# Shaping a minibinder against a lipoate–protein ligase

A phenylalanine projects from a loop of the lipoate–protein ligase of a Desulfobacterales bacterium, offering its ring to an approaching helix. A second phenylalanine, a glycine-rich turn and several charged side chains complete the site addressed by this 87-residue minibinder. All complexes described here are computer models, and the binding outcomes drawn from them are predictions, not measurements.

Target sequence, possibly one domain of the enzyme: MQQRDKDEALQIKMDELKTLMMNDSWLYIRAGTKIVHEVHKARGGLIRADFEVREGRLGRVCLSGDFFYFPGKAVTRLESRLEGRPTEEAPTVLTQFYSEEGIEIPGIKVDDWMKVLDVRGR

Starting binder: SMRARYRALIAELERTKNEYPDDPEMLKAGIRAAMPTIKKLAAEASPKAAEYLNAAYDRFDRVLRSGDDTDLDYKIYNVATFLEKLV

Backbone model:
Amino acid sequence: MQQRDKDEALQIKMDELKTLMMNDSWLYIRAGTKIVHEVHKARGGLIRADFEVREGRLGRVCLSGDFFYFPGKAVTRLESRLEGRPTEEAPTVLTQFYSEEGIEIPGIKVDDWMKVLDVRGR
Amino acid sequence: SMRARYRALIAELERTKNEYPDDPEMLKAGIRAAMPTIKKLAAEASPKAAEYLNAAYDRFDRVLRSGDDTDLDYKIYNVATFLEKLV
Repeated sequence: MQQRDKDEALQIKMDELKTLMMNDSWLYIRAGTKIVHEVHKARGGLIRADFEVREGRLGRVCLSGDFFYFPGKAVTRLESRLEGRPTEEAPTVLTQFYSEEGIEIPGIKVDDWMKVLDVRGR
Repeated sequence: SMRARYRALIAELERTKNEYPDDPEMLKAGIRAAMPTIKKLAAEASPKAAEYLNAAYDRFDRVLRSGDDTDLDYKIYNVATFLEKLV
């Protein structure tokens, strides 16, 4: 019972790892989904974007880095505004976002975000 | 005035990053020298300015604790850029 149970548990764990690895690689290859990881040094700090492009639309948008922002939910709000939008609409989304009262991300402008979000020619 | 004190802090940070761009020990010395000033200013500042100054202090503390001495001039520049909002 003990050795067989351990072998079975190991096989289940290996299957889980294999699925995880295939999902990452498979999403890059099979789904027509482009995976983007970009970093840019702006005046206000390092910014990083991790996202997917599927059928020309942004998805799973994660914005991070070492920069200052207010309010505390500013970055989460920007992620939500970008989610599902056509990639070419990113500059407009960003411009509208920065026009909102109370949004402060000093030293990081629309052009800085486009350095990490612009997928044209990629 | 508080605004003049913020300008002096920013000017000192800019001076440090410009004079010692490739000297991690001098850059860290400048960060360590600025942190007590930032904390004092935060204690005397309006709530909004204190929020900025405390964020700057916390960023510098994290930089020093990280043990990562790369790009220290850039990291000082980021904090100086951020603090410009106070002036």

The binder meets the target through helices 3 and 4 and the loop between them. Each candidate is built from, and compared with, the current lead, which is initially the starting design. Substitutions always refer to the binder.

## 1. E19K

Glu19 lies in helix 1 and has no lasting contact with the target. Replacing it with lysine is predicted to be neutral, and the current lead stays. Lys19 makes no lasting contact either, which probably explains why reversing the charge matters so little.

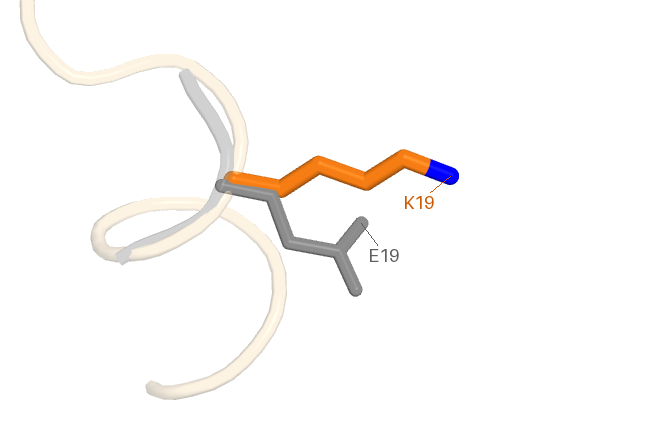
The E19K site has no target residue near enough to draw; close-ups show the old side chain in gray, the new in orange and target residues in blue. In every panel, a dashed line is a polar contact in that particular model; the text goes by what most predictions agree on, which may be fewer bonds.

## 2. R59K+D71W

Arg59, in helix 3, rests against the target's Asp66 and Phe68 and hydrogen-bonds to its Phe67 backbone. Asp71, in the loop, forms a salt bridge with target Lys41. Together the substitutions are predicted to be harmful.

Lys59 keeps the Phe68 contact and pairs with Asp66 but lacks the backbone bond. Trp71 lies against target Lys41 and Leu46 with no charge to offer. Either loss could be responsible.

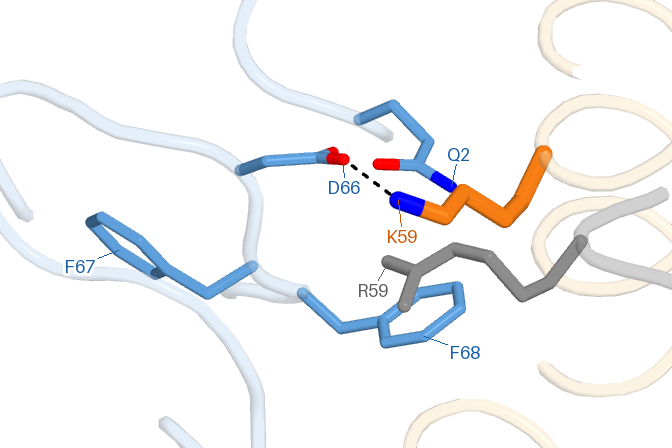
R59K beside target Asp66, Phe67 and Phe68.

## 3. F82W

Phe82, in helix 4, nestles among the target's Phe68, Phe70 and Pro106. Tryptophan here is predicted to be deleterious. It touches target Phe68, Tyr69 and Pro106 but not Phe70, which also loses contact with binder Glu51 and Tyr52. The larger ring seems to disturb the surrounding fit.

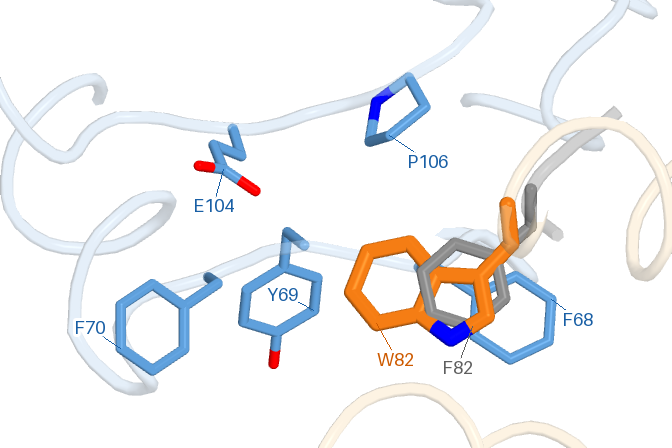
F82W with target Phe68, Tyr69, Phe70 and Pro106.

## 4. F82Y

This candidate adds a hydroxyl to the same ring, between the target's two phenylalanines and Pro106. The change is predicted to be severely damaging.

Tyr82 retains those neighbors, but binder Glu51 parts from target Phe70, Val79 parts from target Phe68, and Arg59 loses its backbone bond. A polar tip may be hard to accommodate in this nonpolar cluster.

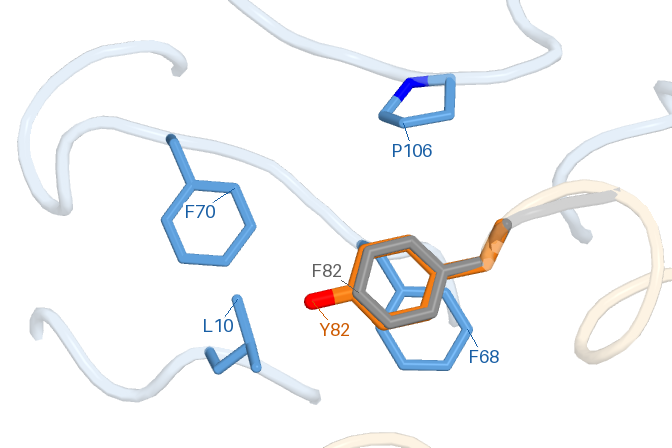
F82Y among target Phe68, Phe70 and Pro106.

## 5. E51W

Glu51, in helix 3, leans on target Phe70. Although tryptophan might seem a natural partner for that ring, it is predicted to be very harmful. Trp51 does touch Phe70, but binder Tyr52 and Phe82 no longer do, and the Arg59 backbone bond disappears. The added bulk apparently displaces existing contacts.

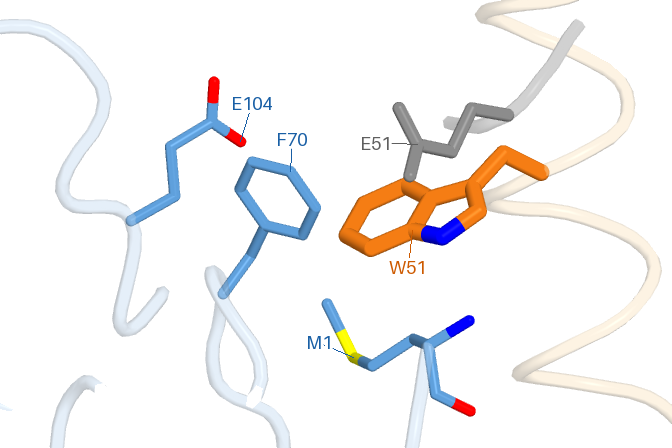
E51W near target Phe70 and Glu104.

## 6. E51D+A56S

Here the glutamate against target Phe70 is shortened, while Ala56, which grazes target Phe68 from helix 3, gains a hydroxyl. The pair is predicted to be tolerated, with no clear gain, so the current lead is kept. Asp51 only brushes Phe70, and Ser56 remains marginal to Phe68. Close packing by residue 51 appears dispensable.

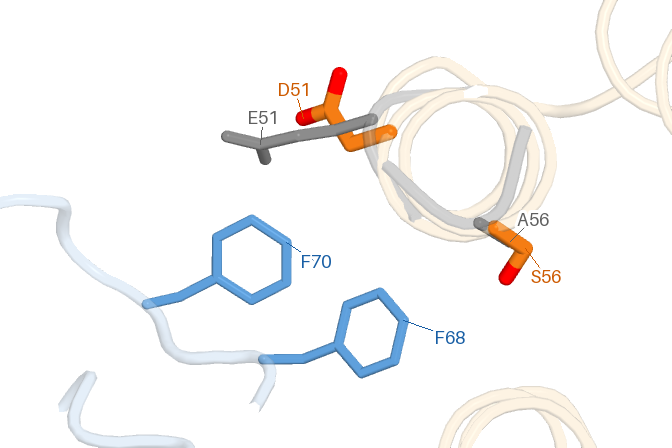
E51D+A56S alongside target Phe68 and Phe70.

## 7. F82D

Aspartate replaces the ring that contacts target Phe68, Phe70 and Pro106. This substitution is predicted to be highly deleterious. The binder cannot be placed reliably, so new contacts are unknown. Losing hydrophobic surface and burying a charge are both plausible costs.

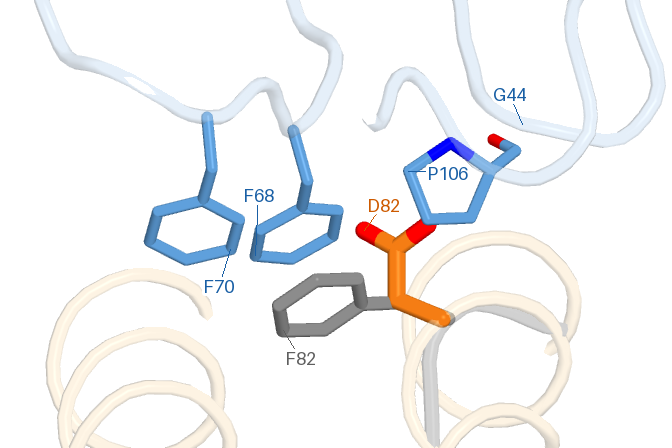
F82D laid onto the earlier pose, near target Phe68, Phe70 and Pro106.

## 8. E84M

Glu84, near the end of helix 4, forms a salt bridge with target Arg43. Methionine in its place is predicted to be damaging. Met84 finds no persistent partner, suggesting that this position contributes through its negative charge.

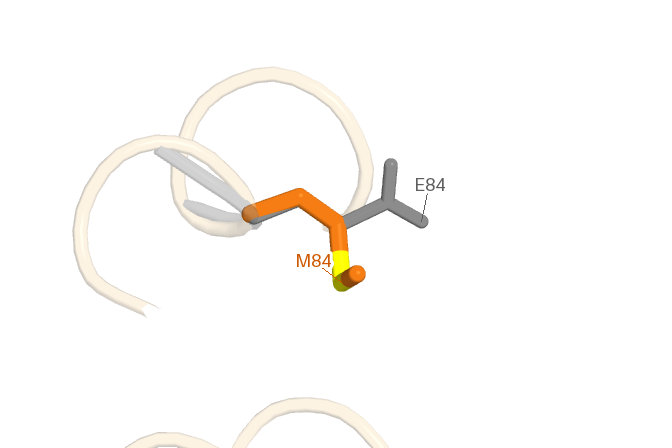
E84M, with no target residue close enough to be shown.

## 9. E51S+E84F

Two glutamates change at once: Glu51, against target Phe70, and Glu84, paired with target Arg43. The combination is predicted to be strongly harmful, and the model yields no trustworthy arrangement of the complex. Removing the salt bridge probably contributes, as with E84M, but the two effects cannot be separated.

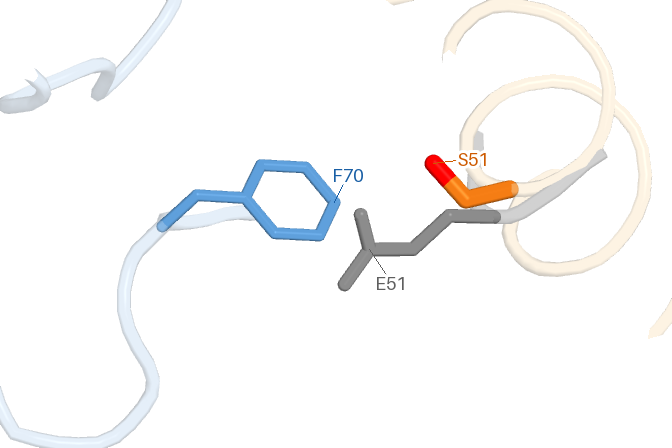
E51S next to target Phe70.

## 10. D71N

Asparagine preserves the shape of Asp71, the partner of target Lys41, while removing its charge. Even this modest change is predicted to be deleterious. Asn71 still hydrogen-bonds to the lysine, but a neutral amide seems an inadequate substitute for an ion pair.

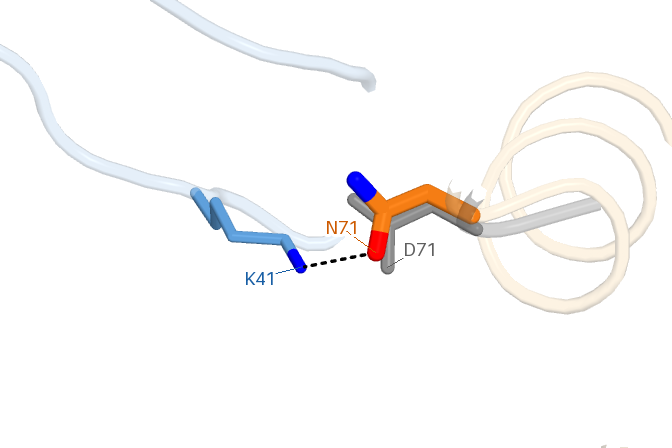
D71N facing target Lys41.

## 11. D71S

The aspartate that pairs with target Lys41 now becomes a smaller serine, which is predicted to be harmful. Ser71 scarcely reaches the lysine, and binder Arg59 loses its bond to the target's Phe67 backbone. The results at position 71 consistently point to a preference for negative charge.

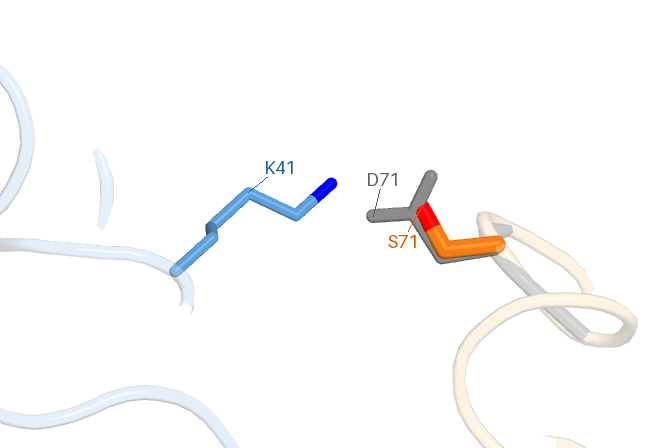
D71S and target Lys41.

## 12. V79I

Val79, in helix 4, sits against target Phe68, and isoleucine lengthens it by one carbon. That addition is predicted to be very damaging. Ile79 still touches Phe68, so the contacts do not explain the result, though space here may be tight.

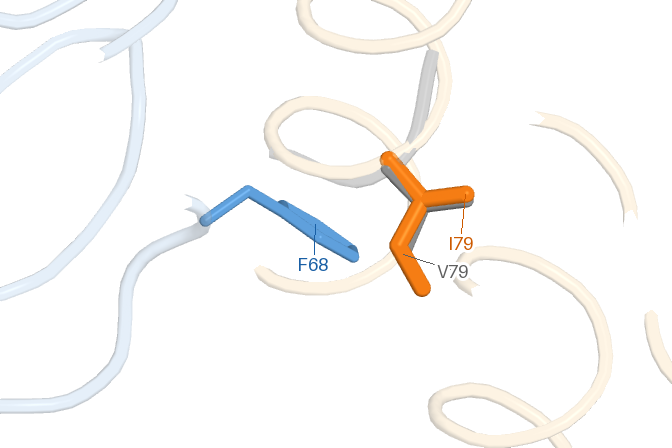
V79I against target Phe68.

## 13. Y74F

Tyr74, in helix 4, lies against the target's Lys41 and Gly45 and hydrogen-bonds to the backbone at Ala42, Gly45 and Leu46. Removing its hydroxyl is predicted to be strongly deleterious.

Phe74 preserves the ring contacts but none of the hydrogen bonds. The hydroxyl therefore appears to anchor the binder to this turn, satisfying backbone groups that a bare ring cannot.

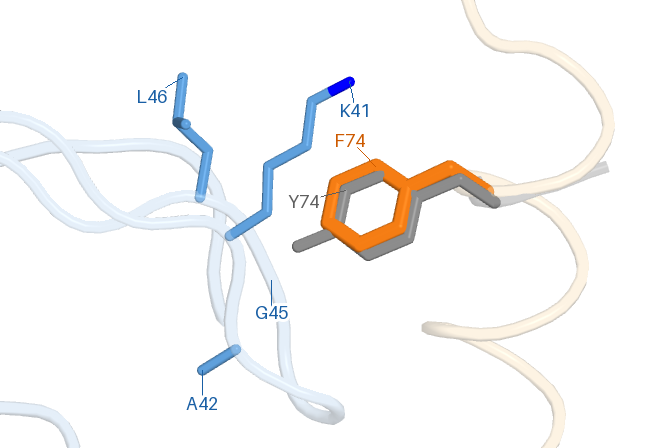
Y74F with target Lys41, Ala42, Gly45 and Leu46.

## 14. A56E+R59A

Ala56 skims target Phe68, while Arg59 engages the target from Asp66 to Phe68. Changing both is predicted to be severely harmful, and no dependable binding geometry emerges. Alanine cannot supply the arginine's reach, and glutamate brings a charge near Phe68; either or both may be at fault.

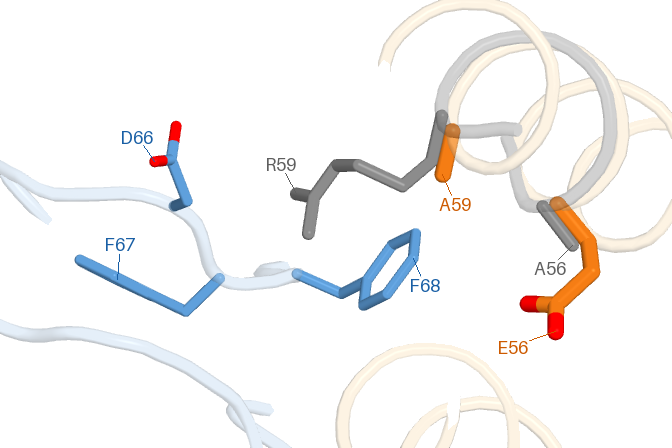
A56E+R59A overlaid on the earlier pose, by target Asp66, Phe67 and Phe68.

## 15. Y52R

Tyr52, in helix 3, contacts target Phe70 and hydrogen-bonds to target Glu104. Arginine is predicted to be beneficial, and this candidate becomes the current lead.

Arg52 forms a salt bridge with Glu104, binder Lys48 gives up its own, and the binder shifts. Ala55 moves from target Phe68 to Phe70. Arg59 no longer nestles against target Asp66 but gains contact with Phe67 and a bond to the Gly44 backbone. Arginine's long, charged side chain likely suits the glutamate, although the repositioning may also contribute.

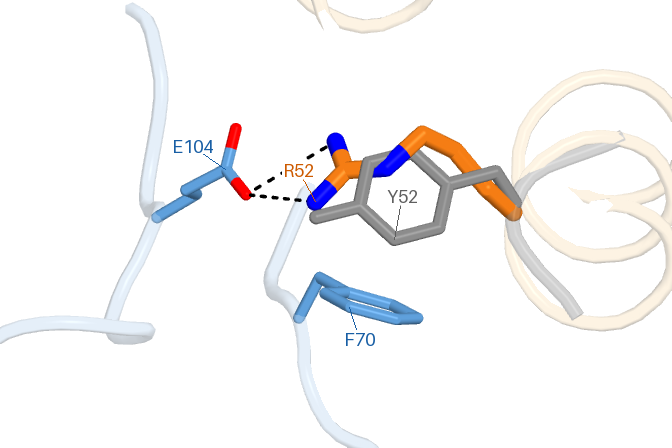
Y52R near target Phe70 and Glu104.

## 16. A55V+F82L

In the current lead, Ala55 of helix 3 touches target Phe70, and Phe82 touches target Phe68, Phe70 and Glu104. The double substitution is predicted to be advantageous and is carried forward with Y52R.

Val55 and Leu82 each contact both phenylalanines, and the binder moves again. Asp71 and Tyr74 recover contacts with target Lys41, and Tyr74 its bond to the Ala42 backbone. Arg59 lets go of target Gly44 and Phe67 and loses a salt bridge to Asp66. Enlarging one nonpolar side chain while shrinking the other may fit the rings better, but neither can be credited alone.

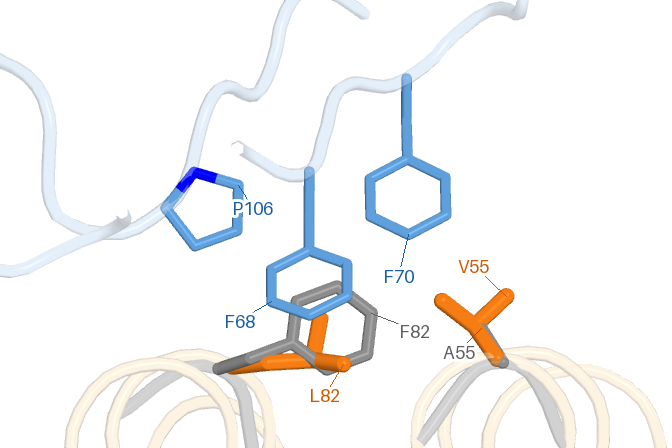
A55V+F82L around target Phe68, Phe70 and Pro106.

## 17. T81A

Thr81, in helix 4, lies against target Arg43. Trimming it to alanine is predicted to be damaging, so threonine stays.

Ala81 still touches Arg43, and binder Glu14 gains a salt bridge to it. Binder Tyr77 now bonds to the arginine through its backbone instead of its side chain. Threonine may help hold Arg43 in a more favorable position.

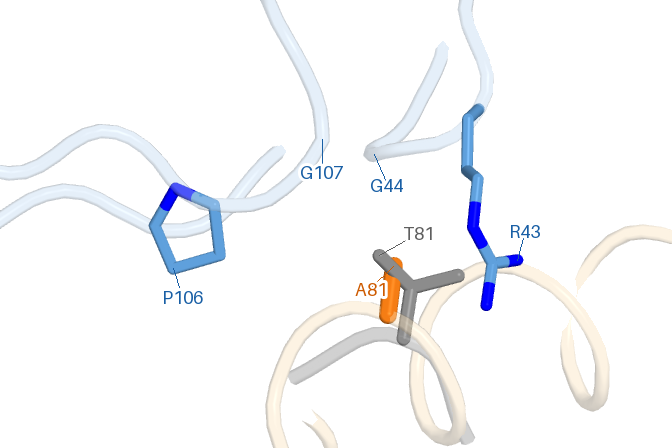
T81A with target Arg43, Gly44, Pro106 and Gly107.

## The resulting design

The best design carries Y52R+A55V+F82L. It is predicted to bind far better than the starting binder, with a confidently modeled interface.

Final binder: SMRARYRALIAELERTKNEYPDDPEMLKAGIRAAMPTIKKLAAEASPKAAERLNVAYDRFDRVLRSGDDTDLDYKIYNVATLLEKLV

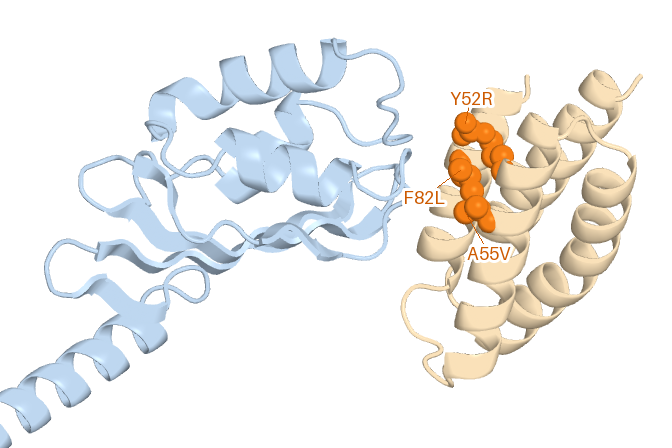
The final complex, with the target pale blue, the binder pale orange and the side chains that differ from the start as orange spheres.

## What this target wants

The predictions favor closely fitted nonpolar side chains against the target's Phe68 and Phe70, best supplied by Val55 and Leu82 together, with valine retained at 79. They disfavor tryptophan at 51, isoleucine at 79, and tryptophan, tyrosine or aspartate at 82.

Around that patch, they favor complementary charges: binder Arg52 for target Glu104, Asp71 for target Lys41, and Glu84 for target Arg43. Neutral replacements at 71 and 84 are best avoided.

The target's backbone also needs partners. The models support keeping the hydroxyl of binder Tyr74 for the turn from Ala42 to Leu46, and Thr81 beside target Arg43. Binder Tyr77 and Asn78 also bond to that arginine, though neither is varied. Arg59, which finally bonds to the target's Asp66 backbone and rests on Phe68, seems worth retaining, but that evidence comes only from paired substitutions.